Changing a nanobody against the sigma factor SigM

The target is the RNA polymerase sigma factor SigM from Bacilli: MNTEEVYQEYGDFIFKYLLTLTNNSQTAEELTQETFYQAIKSIDNFHNNGRAKFSTWLCAIAKNVWLQELHKEKKRKQLEESLQNEDTLSYHLEEEYFKKENKINFFKQAHQLDEKKREIIYLRLLGDLSFKEIGLIFGESENWARVTFYRAKQQLRKGGQKE

The starting nanobody, numbered sequentially along its chain, is: QVQLQESGGGLVQAGGSLRLSCAASGTDYILPGAGWYRQAPGKEREFVAAINWPGITNYADSVKGRFTISRDNAKNTVYLQMNSLKPEDTAVYYCAVSKRVGIYDGAFDYWGQGTQVTVSS

Every structure and binding outcome here is a computed prediction, with no experiment behind it.

The first mutant is Val101Tyr, in the binder's CDR3, where valine rests against the target's Lys63. Is a gain, a loss or no change predicted?

Result: A predicted loss. The mutant has no reliable pose, and the ring may be too large for the valine's space.

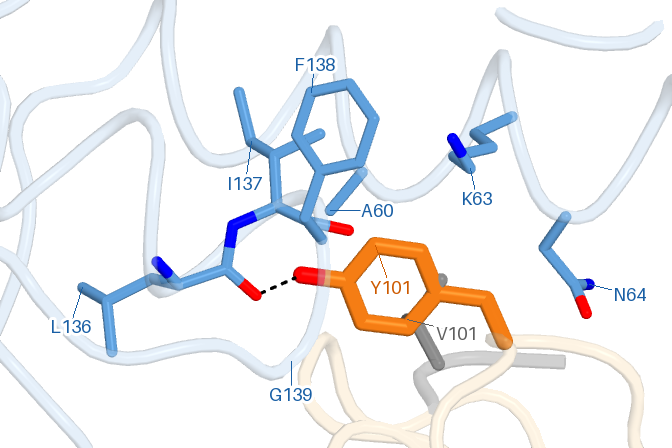
Val101Tyr near the target's Ala60, Lys63 and Asn64, with the old side chain gray, the new one orange and target residues blue. These views use one predicted model apiece and draw its polar contacts as dashes; the description keeps to bonds found in a majority of the models.

Tyr29 in CDR1 lies against the target's Leu136, and the backbone of Gly55 in CDR2 hydrogen-bonds to the target's Asn45. What do Tyr29Asn and Gly55Glu together do to modelled binding?

Result: They impair it, leaving the pose uncertain. Losing a ring beside leucine or crowding the glycine site could each be responsible.

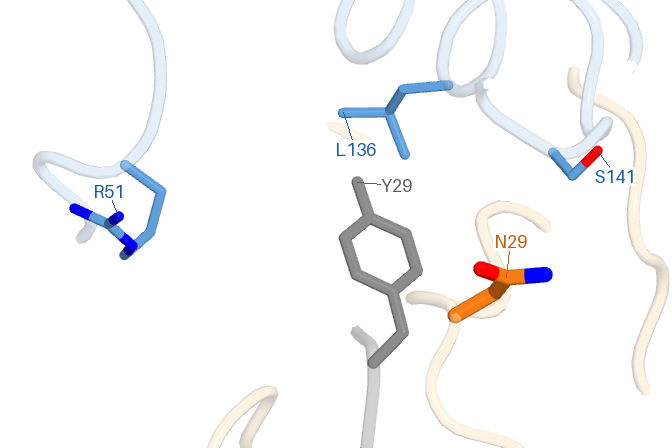
Tyr29Asn with the target's Arg51, Leu136 and Ser141.

Val101Thr also replaces the valine beside the target's Lys63. Should it be expected to be a downgrade from the best design so far?

Result: Yes, a predicted downgrade, with no dependable pose. Threonine has valine's shape but trades a methyl for a hydroxyl, suggesting that nonpolar character matters as well as size.

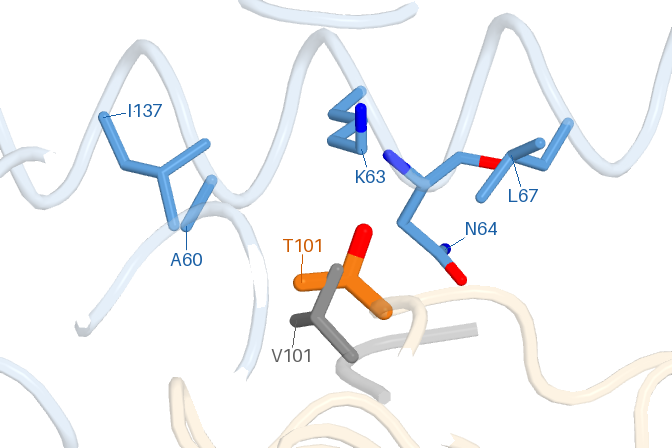
Val101Thr with the target's Ala60, Lys63 and Asn64.

Tyr104 in CDR3 leans on the target's His71. Is Tyr104Asn predicted to be a stronger binder, a weaker one or no different?

Result: A weaker binder in the model, which cannot place it with confidence. A short amide probably cannot replace the ring's broad surface.

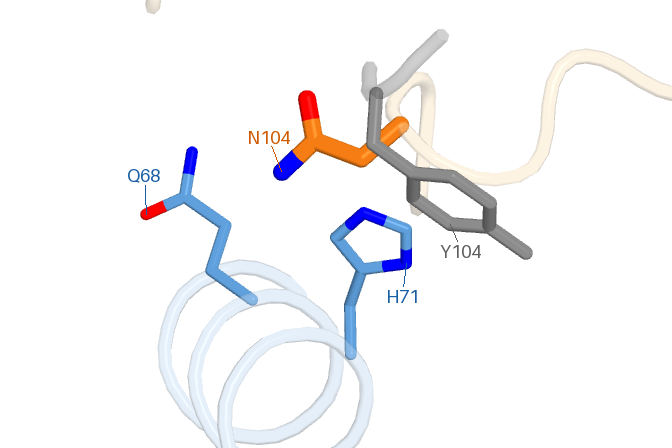
Tyr104Asn with the target's Gln68 and His71.

Arg100 in CDR3 only grazes the target's Phe138. What is the predicted effect of Arg100His?

Result: Positive, and strongly so. His100 packs against the target's Leu67, and the binder's Tyr104 gains a contact with the target's Gln68. A compact ring likely suits the leucine better than a long, charged chain. This mutant becomes the best design so far.

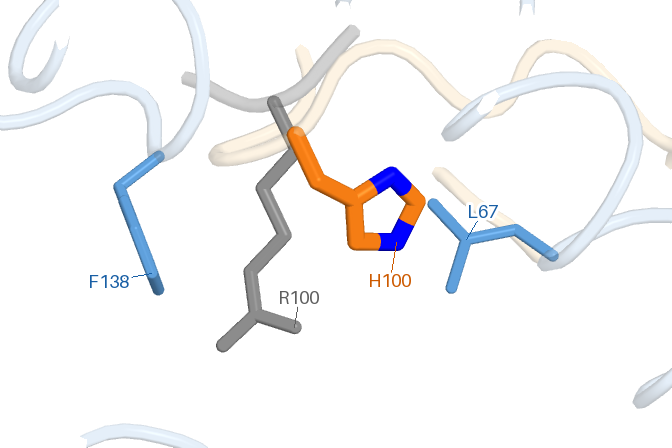
Arg100His with the target's Leu67 and Phe138.

His100 now meets the target's Leu67, and Val101 its Ala60, Lys63 and Asn64. With His100Arg and Val101Ser together, is predicted binding increased, decreased or unchanged?

Result: Greatly decreased, with no trustworthy pose. Restoring arginine undoes the earlier gain and could account for the drop alone, so serine's share is unknown.

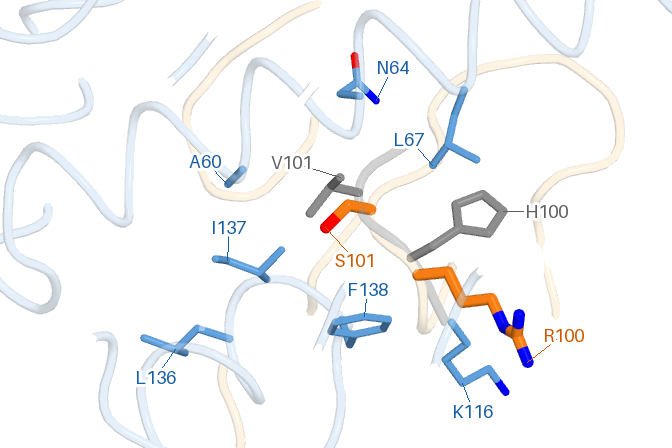
His100Arg and Val101Ser with the target's Ala60, Asn64, Leu67 and Phe138.

Tyr104 spans the target's Leu67, Gln68 and His71. Does the model give a gain, a loss or no change for Tyr104Glu?

Result: A predicted loss. Glutamate reaches Gln68 and His71 but misses Leu67, and the binder's Ile103 loses its backbone hydrogen bond to the target's Asn64. The ring probably both covers the leucine and steadies the loop.

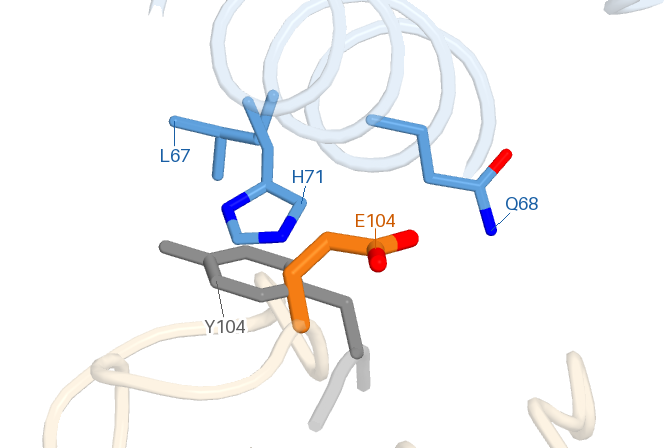
Tyr104Glu with the target's Leu67, Gln68 and His71.

With His100 present, Val101 sits among the target's Ala60, Lys63 and Asn64. What does Val101Tyr do to predicted binding in this setting?

Result: It impairs it severely, and no convincing pose emerges. Tyrosine loses beside either neighbor at position 100, which points to a tight space along this target helix.

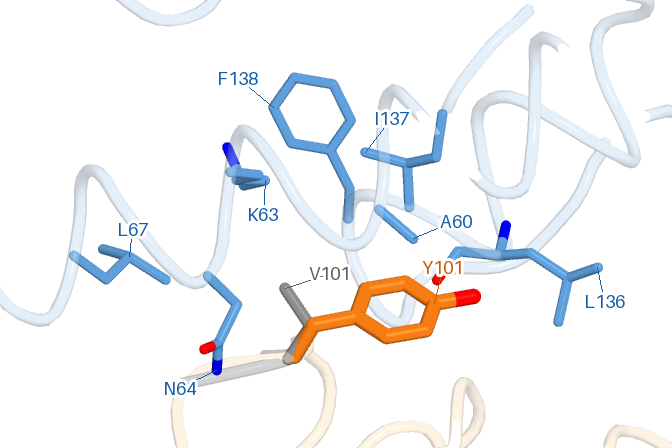
Val101Tyr with the target's Ala60, Lys63, Asn64 and Leu67.

Pro54 in CDR2 packs against the target's Trp57, Ala60 and Ile61, and its backbone hydrogen-bonds to Trp57. Asp105 in CDR3 just brushes the target's His71. Are Pro54Gly and Asp105Leu together expected to be a downgrade?

Result: Yes, a large predicted downgrade, without a reliable pose. Losing proline's rigidity and nonpolar surface is a plausible cause, though the two changes cannot be separated.

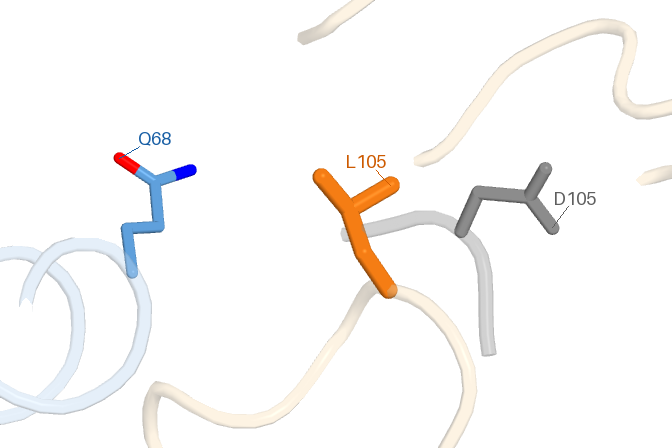
Asp105Leu near the target's Gln68, with the mutant laid onto the earlier design's pose.

Gly102 in CDR3 lightly touches the target's Asn64 and Leu67. Does Gly102Ser give a stronger binder, a weaker one or no change in the model?

Result: A much weaker predicted binder, although serine packs against Leu67. The contacts do not explain this; the loop may need a backbone shape that glycine adopts most easily.

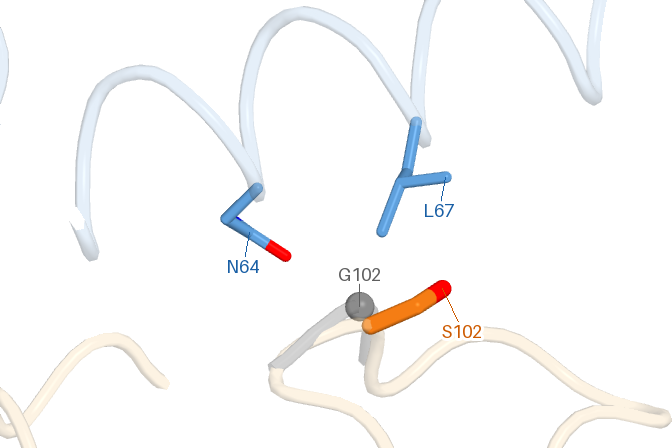
Gly102Ser with the target's Asn64 and Leu67.

Gly102Gln puts a longer side chain at that same light contact with the target's Asn64 and Leu67. What is its predicted effect?

Result: Negative, by a wide margin. Glutamine reaches Leu67, but the binder loses the packing of His100 on Leu67 and Val101 on Ala60, along with Ile103's hydrogen bond to Asn64. Given the serine result, even a small side chain seems unwelcome here.

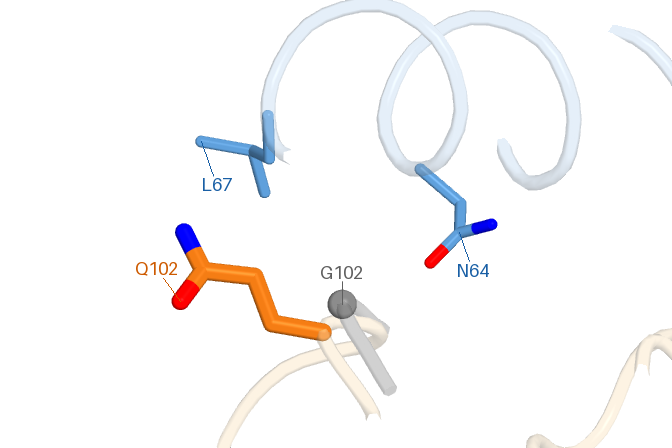
Gly102Gln with the target's Asn64 and Leu67.

Ile56 in CDR2 lies against the target's Gln38 and Ile61. Does Ile56Tyr leave predicted binding increased, decreased or unchanged?

Result: Sharply decreased, and the pose becomes uncertain. The ring is probably too bulky to fit against these helices.

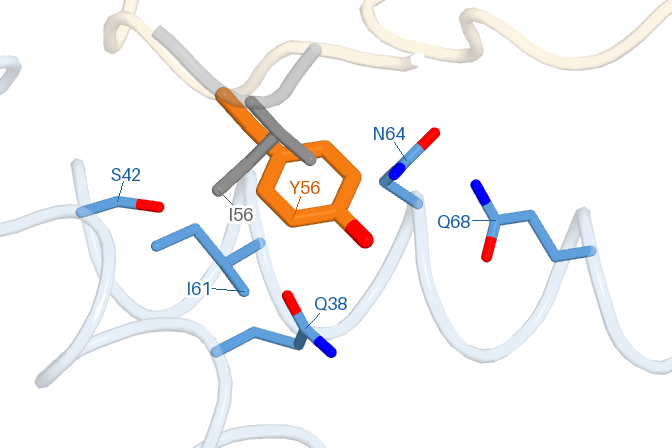
Ile56Tyr with the target's Gln38, Ser42 and Ile61.

Tyr104Ile replaces the ring covering the target's Leu67, Gln68 and His71. Is the prediction a gain, a loss or no change?

Result: A large predicted loss, with no credible pose. Amide, acid and branched hydrocarbon all fall short here, suggesting that the site prefers tyrosine's long, flat shape.

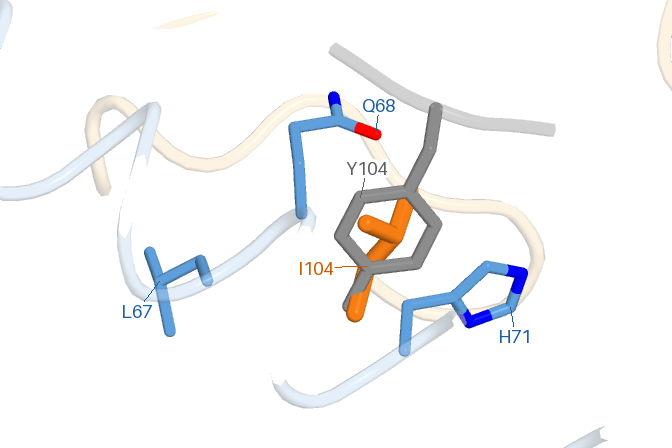
Tyr104Ile with the target's Leu67, Gln68 and His71.

Gly55 hydrogen-bonds through its backbone to the target's Asn45. What does Gly55Ser do to modelled binding?

Result: It impairs it greatly, and the model settles on no firm pose. A side chain may disturb the turn that presents this backbone, which would also fit the earlier mutant carrying glutamate here.

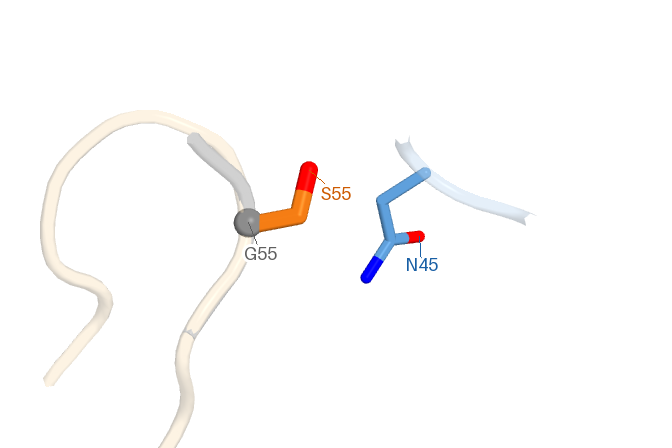
Gly55Ser near the target's Asn45, with the mutant laid onto the earlier design's pose.

In CDR1, Ile30 contacts the target's Leu136, and Pro32 its Gly139. Are Ile30His and Pro32Leu together expected to be a downgrade?

Result: No, a predicted upgrade. His30 only skims Gly139, while Leu32 packs against both Leu136 and Gly139. Leucine may take over the nonpolar contact that Ile30 supplied, but neither change is tested alone. Both join His100 in the best design so far.

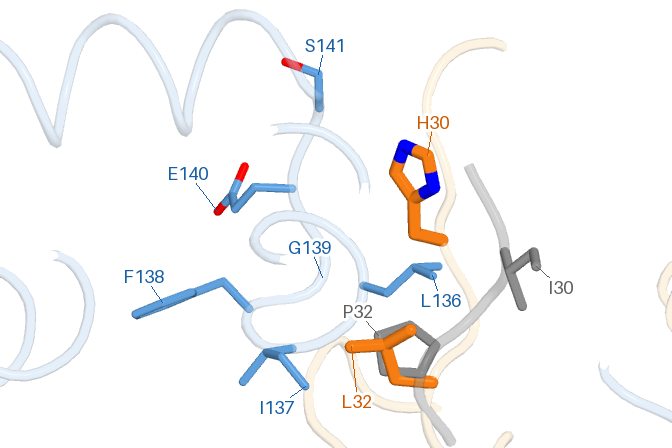
Ile30His and Pro32Leu with the target's Leu136, Phe138 and Gly139.

In this design Ile56 rests on the target's Ile61. Is Ile56Val predicted to be a stronger binder, a weaker one or no different?

Result: A stronger predicted binder, and the change is kept. Valine holds the same Ile61 contact, so the contacts do not explain the gain. Together with the tyrosine result, it hints that a smaller nonpolar group fits more easily.

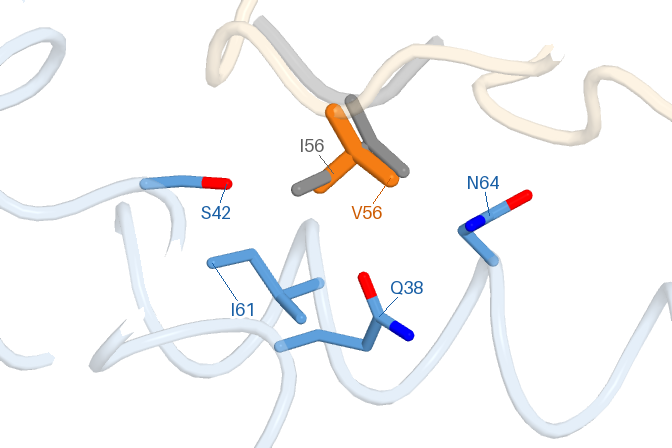
Ile56Val with the target's Gln38, Ser42 and Ile61.

The overall best design carries Ile30His, Pro32Leu, Ile56Val and Arg100His. It has a confidently modelled interface and is predicted to bind far better than the start.

Its sequence is: QVQLQESGGGLVQAGGSLRLSCAASGTDYHLLGAGWYRQAPGKEREFVAAINWPGVTNYADSVKGRFTISRDNAKNTVYLQMNSLKPEDTAVYYCAVSKHVGIYDGAFDYWGQGTQVTVSS

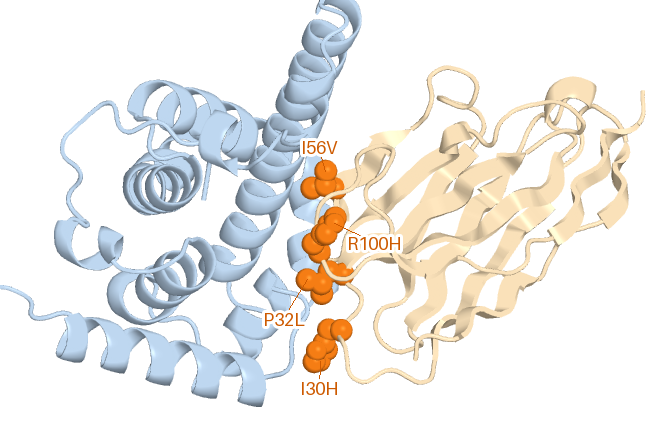
The whole final complex, with the target pale blue, the binder pale orange and side chains that differ from the start as orange spheres.

What does SigM want from a binder? In CDR2, the predictions favor compact nonpolar side chains at positions 54 and 56, proline and valine, against the target's Trp57, Ala60 and Ile61, with Gly55 offering its backbone to the target's Asn45. The binder's Trp53, never varied, packs against the target's Ala52, Thr56, Trp57, Ala60 and Leu136 and hydrogen-bonds to the Leu136 backbone. In CDR1, His30 and Leu32 are favored as a pair beside the target's Leu136 and Gly139.

In CDR3, the predictions favor histidine at 100 against the target's Leu67, a small nonpolar valine at 101, glycine at 102, and tyrosine at 104 across the target's Leu67, Gln68 and His71, with the Ile103 backbone bonded to its Asn64. They disfavor bulky rings at 56 and 101, a polar group at 101, arginine at 100, side chains at 55 and 102, and loss of the ring at 104.